Exploring a nanobody's interface with YafP

The target is YafP, a putative N-acetyltransferase from bacteria.

Target sequence: MNALPTIRRIRPDDLPAVIDLFRDTVRRVNARDYSHEQVTTWAPDEVDPARWATILDPSRFAVVAESDGLLAGFADLEPDGHVDRFFVHADRQRSGVGRALMTALLAEAARLALPRVFSEVSITARPFFESQGFAVLAEQQVLVRGVTFTNYRMELLLKSST

Starting nanobody: EVQLLESGGGEVQPGGSLRLSCAASGFTISSYIMSWYRQAPGKQREWVSTIIRDGISLYAESVKGRFTISRDNAKNTLYLQMSSLRAEDTAVYYCAKYNRRGLGSFGYSYSWGQGTLVTVKP

Predicted complex (target, then binder):
């Protein structure tokens, strides 16, 4: 049984739990679409603190989803409409957490009058992003520390406020 | 082209101080998250400190209270002020510019300098 998630702004104290959620989800969910080598490169035992500090950048709209006092997901939106990270807890898949996070990101994009929202979406996340109205612009191969990954550049066009 | 040039390394006695500099060209340092990393012989490169765009600074626990990261936007230069140096601080120190995009959530990309050697004598 999944309680309805609450969306709130990220706090610095959330960071350990956010990193744990990321690692657990990549290793348990994304592993169905990525090799063991890819998964361990993507979500190593020790993450880069500098990379993860970016979620605390005040210029970003960074949110967490909570359910029953536990972290259920997180995402961040940069001021230009880029979704940098979007993750739902492995045990909360297909429970409305992803939709709640996306609703919050799109509300912020509308508040900023952004023309679009866009992201580099994993194989695993692509069906969800398509269900939210995102279109695939391109498939791409990216090299990360000697390991090649496939992802998709995707976007959702928003109405102009002109 | 992005370039990062570290300087200020050298030999120092335990308890001594050094200031490292990283001169940046090809980008505006104030617009990016900047970091210092270090690599001791035979060890993996490890994070030392990060300055976030709005001036918030983060430190590895092993250097907290002894090292200070800062930048001079007019000179486009990143600094690491090191004090109370210890033998375990001996390493090559690297300046790093965080590059934002292209990789999605798979990882990160940095532009690196060539490093400056800090040796704390026994």
């Amino acid at each position: 049984m999944n309680a309805l998630p609450t969306i709130r702004r990220i706090r610095p104290d959330d960071l350990p739990a956010v990193i744990d959620l990321f690692r657990d989800t990549v290793r348990r969910v994304n592993a169905r679409d990525y090799s063991h080598e890819q998964v361990t490169t993507w979500a190593p035992d020790e993450v880069d603190p500098a990379r993860w500090a970016t979620i605390l950048d005040p210029s970003r709209f960074a949110v967490v989803a909570e359910s029953d006092g536990l972290l259920a997901g997180f995402a961040d939106l940069e001021p230009d409409g880029h979704v940098d990270r979007f993750f739902v807890h492995a045990d909360r898949q297909r429970s409305g957490v992803g939709r709640a996070l996306m609703t919050a990101l799109l509300a912020e994009a509308a508040r900023l009058a952004l023309p679009r929202v866009f992201s580099e979406v994993s194989i695993t996340a692509r069906p969800f992003f398509e269900s939210q109205g995102f279109a695939v612009l391109a498939e791409q191969q990216v090299l990360v520390r000697g390991v090649t990954f496939t992802n998709y550049r995707m976007e959702l066009l928003l109405k102009s406020s002109t | 082209e992005v370039q990062l040039l570290e300087s200020g390394g050298g030999e120092v006695q335990p308890g001594g101080s050094l200031r490292l500099s990283c001169a940046a060209s090809g980008f505006t340092i104030s617009s990016y998250i900047m970091s210092w990393y270090r690599q001791a012989p035979g060890k993996q490169r490890e994070w030392v400190s990060t300055i976030i765009r709005d001036g918030i600074s983060l430190y590895a626990e092993s250097v907290k209270g002894r090292f200070t990261i800062s930048r001079d936007n007019a000179k486009n230069t990143l600094y690491l002020q090191m004090s109370s140096l210890r033998a375990e601080d001996t390493a090559v120190y690297y300046c790093a510019k965080y590059n934002r995009r292209g990789l999605g959530s798979f990882g990160y990309s940095y532009s690196w300098g060539q490093g400056t050697l800090v040796t704390v004598k026994p």

Every structure and outcome here is a computed prediction, not a measurement.

What happens with Phe106Leu in the nanobody's CDR3 loop (numbering sequentially along each chain), where the phenylalanine lies against the target's Tyr34, Trp42, Val142, Phe149, Thr150 and Asn151? The variant ranks about level with the starting design, which is kept. Leucine loses the target's Tyr34 and Thr150 but holds the rest, and the backbone of binder Gly104 gains a hydrogen bond to target Glu120, perhaps offsetting the loss.

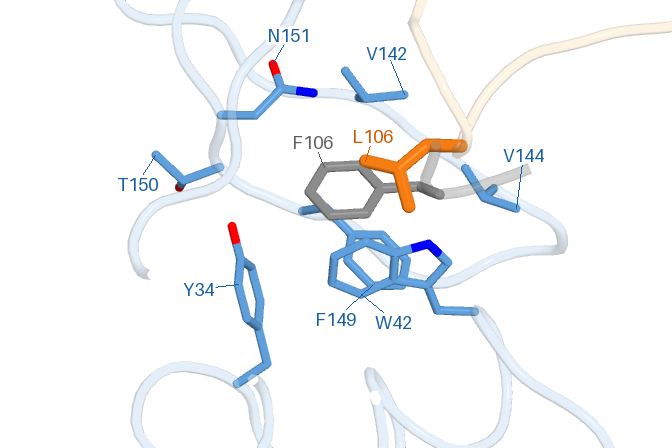
Phe106Leu, with the old side chain gray, the new one orange and target residues, including Trp42, Val142 and Phe149, blue. Dashes in these pictures mark polar contacts in a single prediction; the text counts only contacts that most of the models share.

Does Tyr32Asn matter, at a CDR1 position with no lasting contact with the target? It ranks higher and becomes the best design so far. Asparagine makes no steady contact either, but binder Arg100 gains a salt bridge to target Asp80 and rests against target His82, so the benefit is probably indirect.

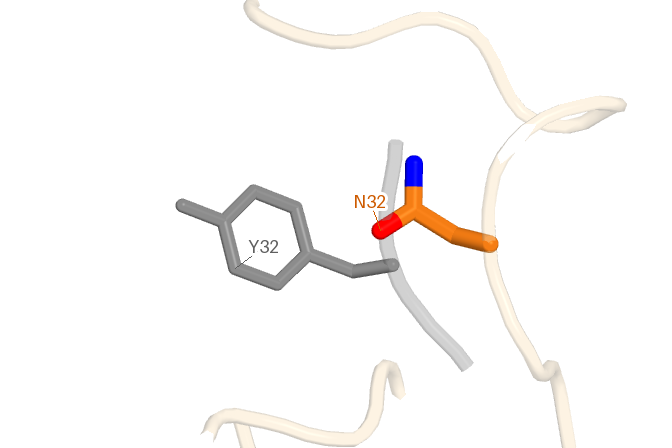
Tyr32Asn, with no target residue near enough to be drawn.

What about Thr50Tyr in CDR2, where threonine only grazes the target's Ala50 and Ala53? By the model, this variant is far less likely to bind, and it cannot be placed reliably on the target. A bulky ring may simply not fit so close to the target's helix.

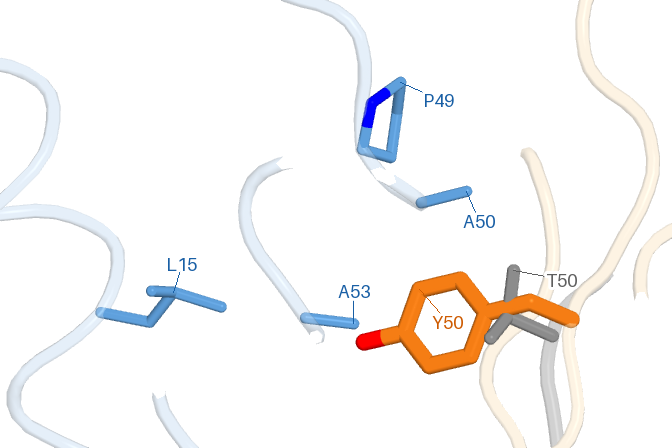
Thr50Tyr beside target Leu15, Pro49, Ala50 and Ala53.

How do Tyr108Val and Tyr110Asp fare together? In CDR3, Tyr108 leans on the target's Asp48 and Arg51, while Tyr110 touches target Ala50 and hydrogen-bonds to Asp48 and the Arg51 backbone. The pair ranks far lower, with no dependable arrangement of the complex. Losing the rings and putting a negative charge near target Asp48 could both hurt, but this trial cannot separate the mutations.

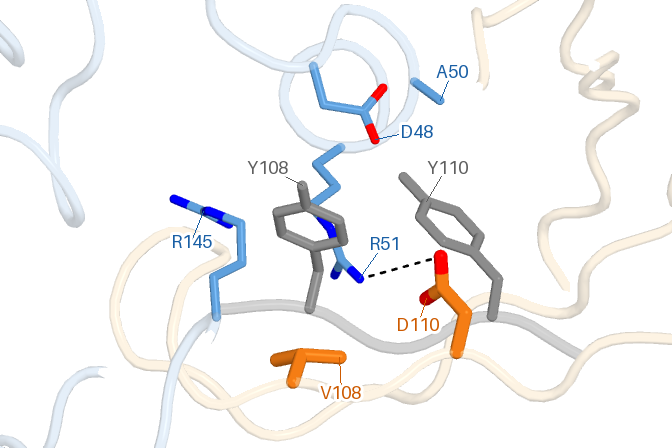
Tyr108Val and Tyr110Asp with target Asp48, Ala50, Arg51 and Arg145.

What does Ile33Tyr do in CDR1, where isoleucine sits against target Thr54? The design ranks higher, and the mutation is carried forward. Tyrosine keeps that contact, packs against target Asp57 and hydrogen-bonds to the target's Asp57 and Arg60. Its ring seems to preserve the packing while carrying a hydroxyl out to charged residues that isoleucine's side chain cannot bond with.

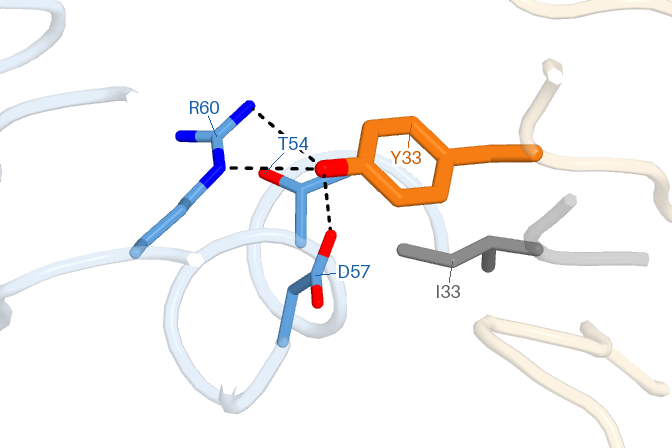
Ile33Tyr with target Thr54, Asp57 and Arg60.

What comes of pairing Leu103Gly with Ser105Phe in CDR3? The leucine touches target Val142, and the serine hydrogen-bonds to target Trp42 and touches target Phe87. The model finds the pair more likely to bind, so both join the best design so far. Phe105 nestles among the target's Phe22, Trp42, Arg51 and Trp52, with a backbone hydrogen bond to Arg51. Binder Gly103 and Gly104 make backbone hydrogen bonds to target Asn151 and Glu120, respectively, though some packing on target Tyr34 and Asp48 is lost. Glycine may let the loop settle while the ring fills an aromatic pocket, but neither mutation can be credited alone.

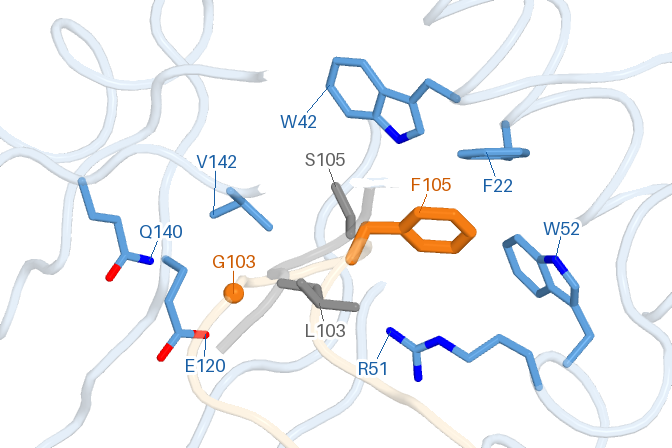
Leu103Gly and Ser105Phe amid target Phe22, Trp42, Arg51, Trp52, Glu120 and Val142.

How does Arg100Tyr play out, given that this CDR3 arginine forms salt bridges with the target's Glu78 and Asp80 and lies against its His82? It ranks far lower. Tyrosine touches and hydrogen-bonds to only Glu78 on the target, suggesting that a neutral side chain is a poor substitute for a positive charge at this acidic loop.

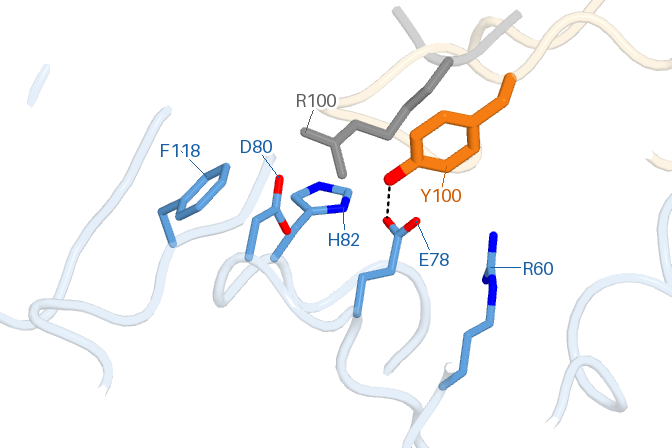
Arg100Tyr near target Glu78, Asp80 and His82.

What if Tyr33Asp comes with Tyr108Met? Binder Tyr33 engages the target's Thr54, Asp57 and Arg60, while Tyr108 now hydrogen-bonds to target Asp48 and rests on target Arg51. The result is far less likely to bind, by the model, and no trustworthy complex emerges. Aspartate might repel target Asp57, and methionine has no hydroxyl for Asp48, so either could be responsible.

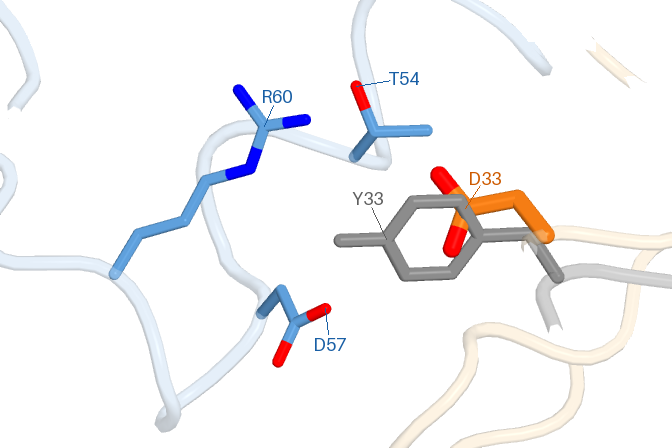
Tyr33Asp with target Thr54, Asp57 and Arg60.

Where do Tyr98Glu and Phe105Ser leave the design? In CDR3, Tyr98 packs against the target's Arg51 and Thr54 and hydrogen-bonds to that arginine, while Phe105 occupies the aromatic pocket. The pair ranks lower. Glutamate only brushes the helix, forming no salt bridge with target Arg51, and serine returns to target Trp42 and Phe87. Binder Arg100 loses target Asp80 and His82 and sits near the like-charged target Arg60, while binder Arg101 pairs with the acidic loop. Lost packing may have rearranged CDR3, though each mutation's share is unclear.

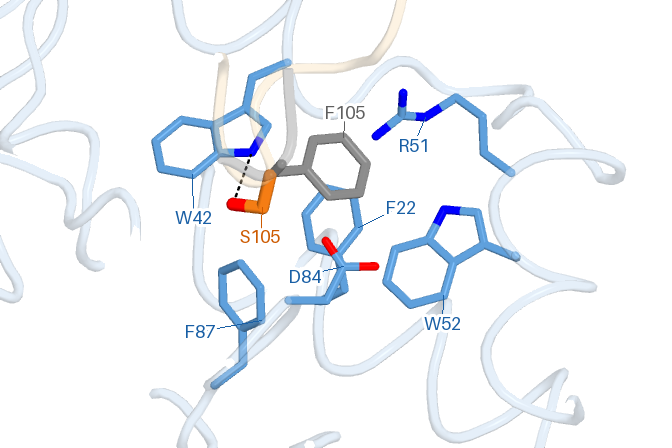
Phe105Ser among target Phe22, Trp42, Trp52 and Phe87.

And Tyr33Asn with Tyr108Asn, replacing the tyrosine that bonds to target Asp57 and Arg60 and the one that bonds to target Asp48? This variant ranks far lower, and its position on the target is uncertain. Asparagine can form hydrogen bonds too, so tyrosine's reach or flat surface probably matters at one or both sites.

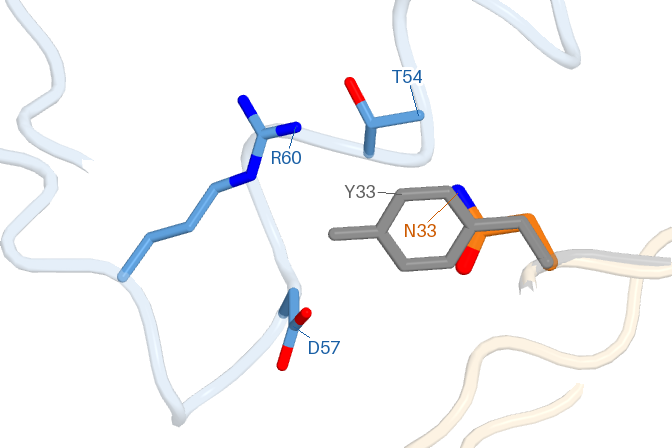
Tyr33Asn, overlaid on the earlier design's pose, with target Thr54, Asp57 and Arg60.

What follows from Tyr110Arg, where the tyrosine packs against the target's Asp48 and Ala50 and hydrogen-bonds to Asp48 and the Arg51 backbone? The model rates it far less likely to bind. Arginine forms a salt bridge with target Asp48 but gives up the tyrosine's other contacts, and elsewhere the binder loses contacts with target Leu56, Glu120 and Phe22. A matching charge apparently cannot replace the ring's fit against this helix.

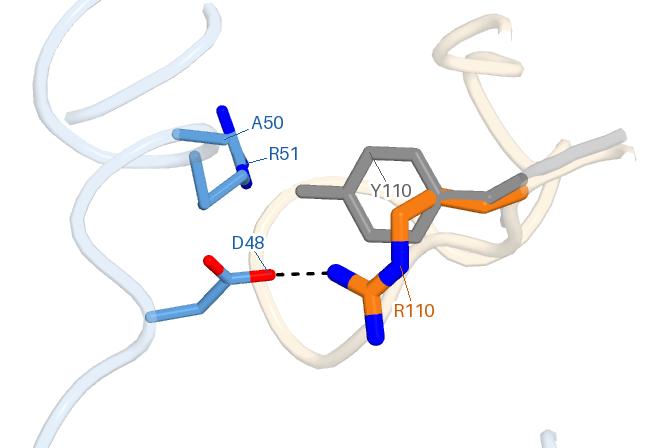
Tyr110Arg beside target Asp48, Ala50 and Arg51.

How about Leu58Asn with Phe106Leu? Leu58 in CDR2 touches the target's Ala53 and Leu56, and Phe106 now touches its Trp42, Val142, Val144 and Phe149. The combination ranks lower. Asparagine barely reaches target Ala53, whereas Leu106 keeps the same partners. Binder Tyr98, Gly104 and Phe105 lose target Thr54, Glu120 and Trp42, respectively, which may outweigh new contacts with target His82 and Asp84.

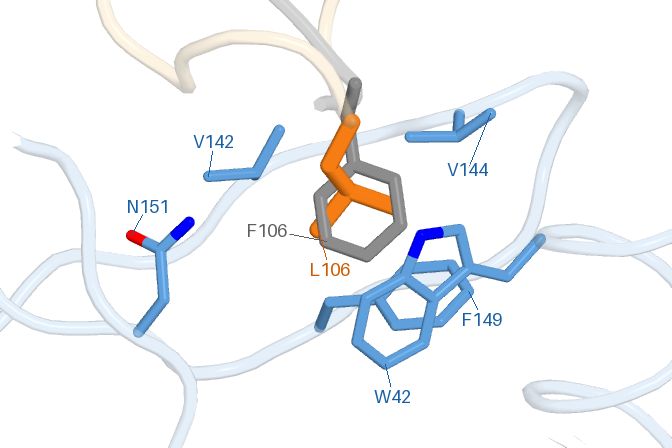
Phe106Leu with target Trp42, Val142, Val144 and Phe149.

What is the effect of Arg100Gln, at the arginine facing target Glu78, Asp80 and His82? The design ranks lower. Glutamine hydrogen-bonds to target Asp84 instead, and binder Phe106 loses target Val142. As with tyrosine here, the missing salt bridges are the likely cost.

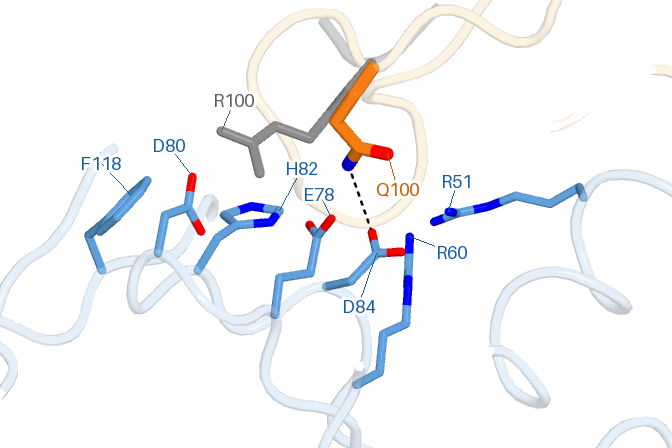
Arg100Gln near target Glu78, Asp80, His82 and Asp84.

How does Phe106Leu alone fare in the best design so far, where the ring meets target Trp42, Val142, Val144 and Phe149? This time it ranks lower, so the earlier drop alongside Leu58Asn need not have come from the asparagine. Leucine keeps those partners, but binder Gly104 loses its bond to target Glu120, and binder Phe105 trades target Trp42 for Asp84. Since the same mutation is neutral in the starting design, its effect seems to depend on the surrounding loop.

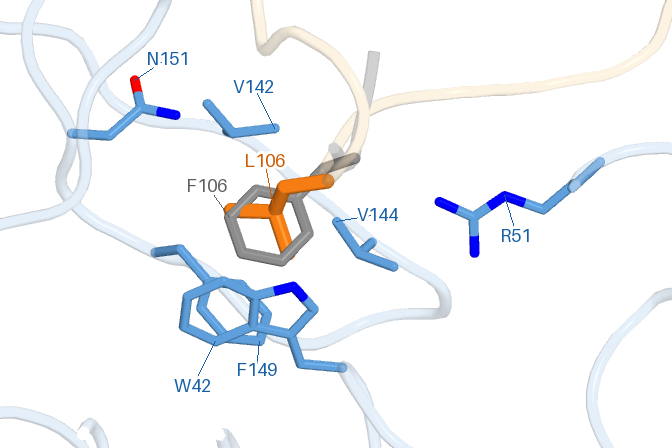
Phe106Leu among target Trp42, Arg51, Val142, Val144 and Phe149.

What if Phe105Ser accompanies Phe106Leu, replacing both rings that touch target Trp42? The pair ranks about the same as the best design so far and is not adopted. Serine hydrogen-bonds to the target's Trp42 and touches its Phe87, while leucine meets its Trp42, Val144 and Phe149. Leu106 may be easier to accommodate beside serine, as in the first trial, and Phe105 appears not to be essential.

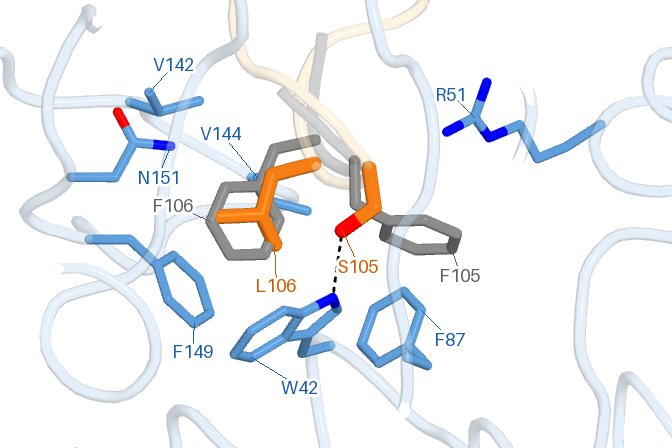
Phe105Ser and Phe106Leu with target Trp42, Phe87, Val144 and Phe149.

What do Leu58Met and Phe105His do, replacing the leucine on target Ala53 and Leu56 and the ring among target Phe22, Trp42, Arg51 and Trp52? By the model, binding is about as likely as before, and neither mutation is kept. Methionine touches only target Ala53. Histidine packs against the target's Phe22, Trp52 and Arg85, hydrogen-bonds to its Trp42 and keeps the backbone bond to Arg51, suggesting that the pocket also accepts a polar ring.

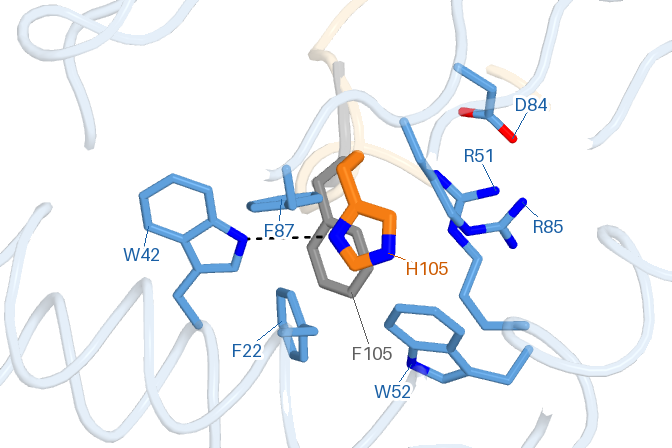
Phe105His among target Phe22, Trp42, Arg51, Trp52 and Arg85.

The best design overall carries Tyr32Asn, Ile33Tyr, Leu103Gly and Ser105Phe. It ranks far higher than the start, and its interface is predicted with confidence.

Final nanobody: EVQLLESGGGEVQPGGSLRLSCAASGFTISSNYMSWYRQAPGKQREWVSTIIRDGISLYAESVKGRFTISRDNAKNTLYLQMSSLRAEDTAVYYCAKYNRRGGGFFGYSYSWGQGTLVTVKP

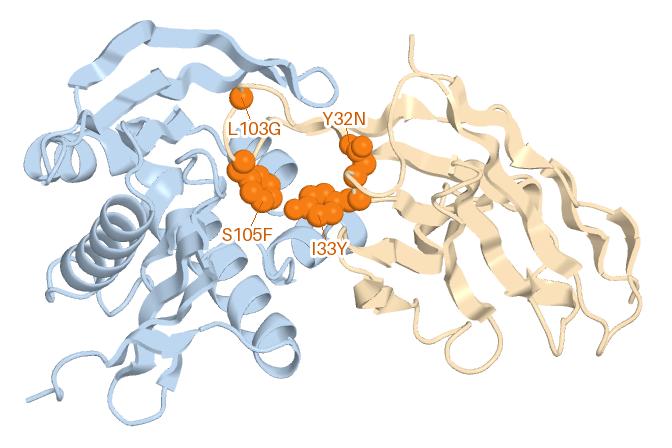
The final complex, with the target pale blue, the binder pale orange and the side chains that differ from the start as orange spheres.

The predictions favor a binder that lines the target's stretch from Asp48 to Arg60 with tyrosines, which can pack and hydrogen-bond at once. The evidence is clearest for binder Tyr33 and Tyr110, since Tyr98 and Tyr108 are changed only in pairs. They also favor arginine at binder position 100, opposite target Glu78 and Asp80, and asparagine over tyrosine at position 32, away from direct contact.

At the tip of CDR3, the favored arrangement is Gly103, Phe105 and Phe106, combining backbone hydrogen bonds with hydrophobic packing around target Trp42. Binder position 105 has some latitude, as serine and histidine each hold level in combination with another mutation. The predictions argue against a bulky ring at binder position 50, a neutral residue at 100, leucine at 106 beside Phe105, and trading the interface tyrosines for smaller or charged side chains, even when the charge complements the target.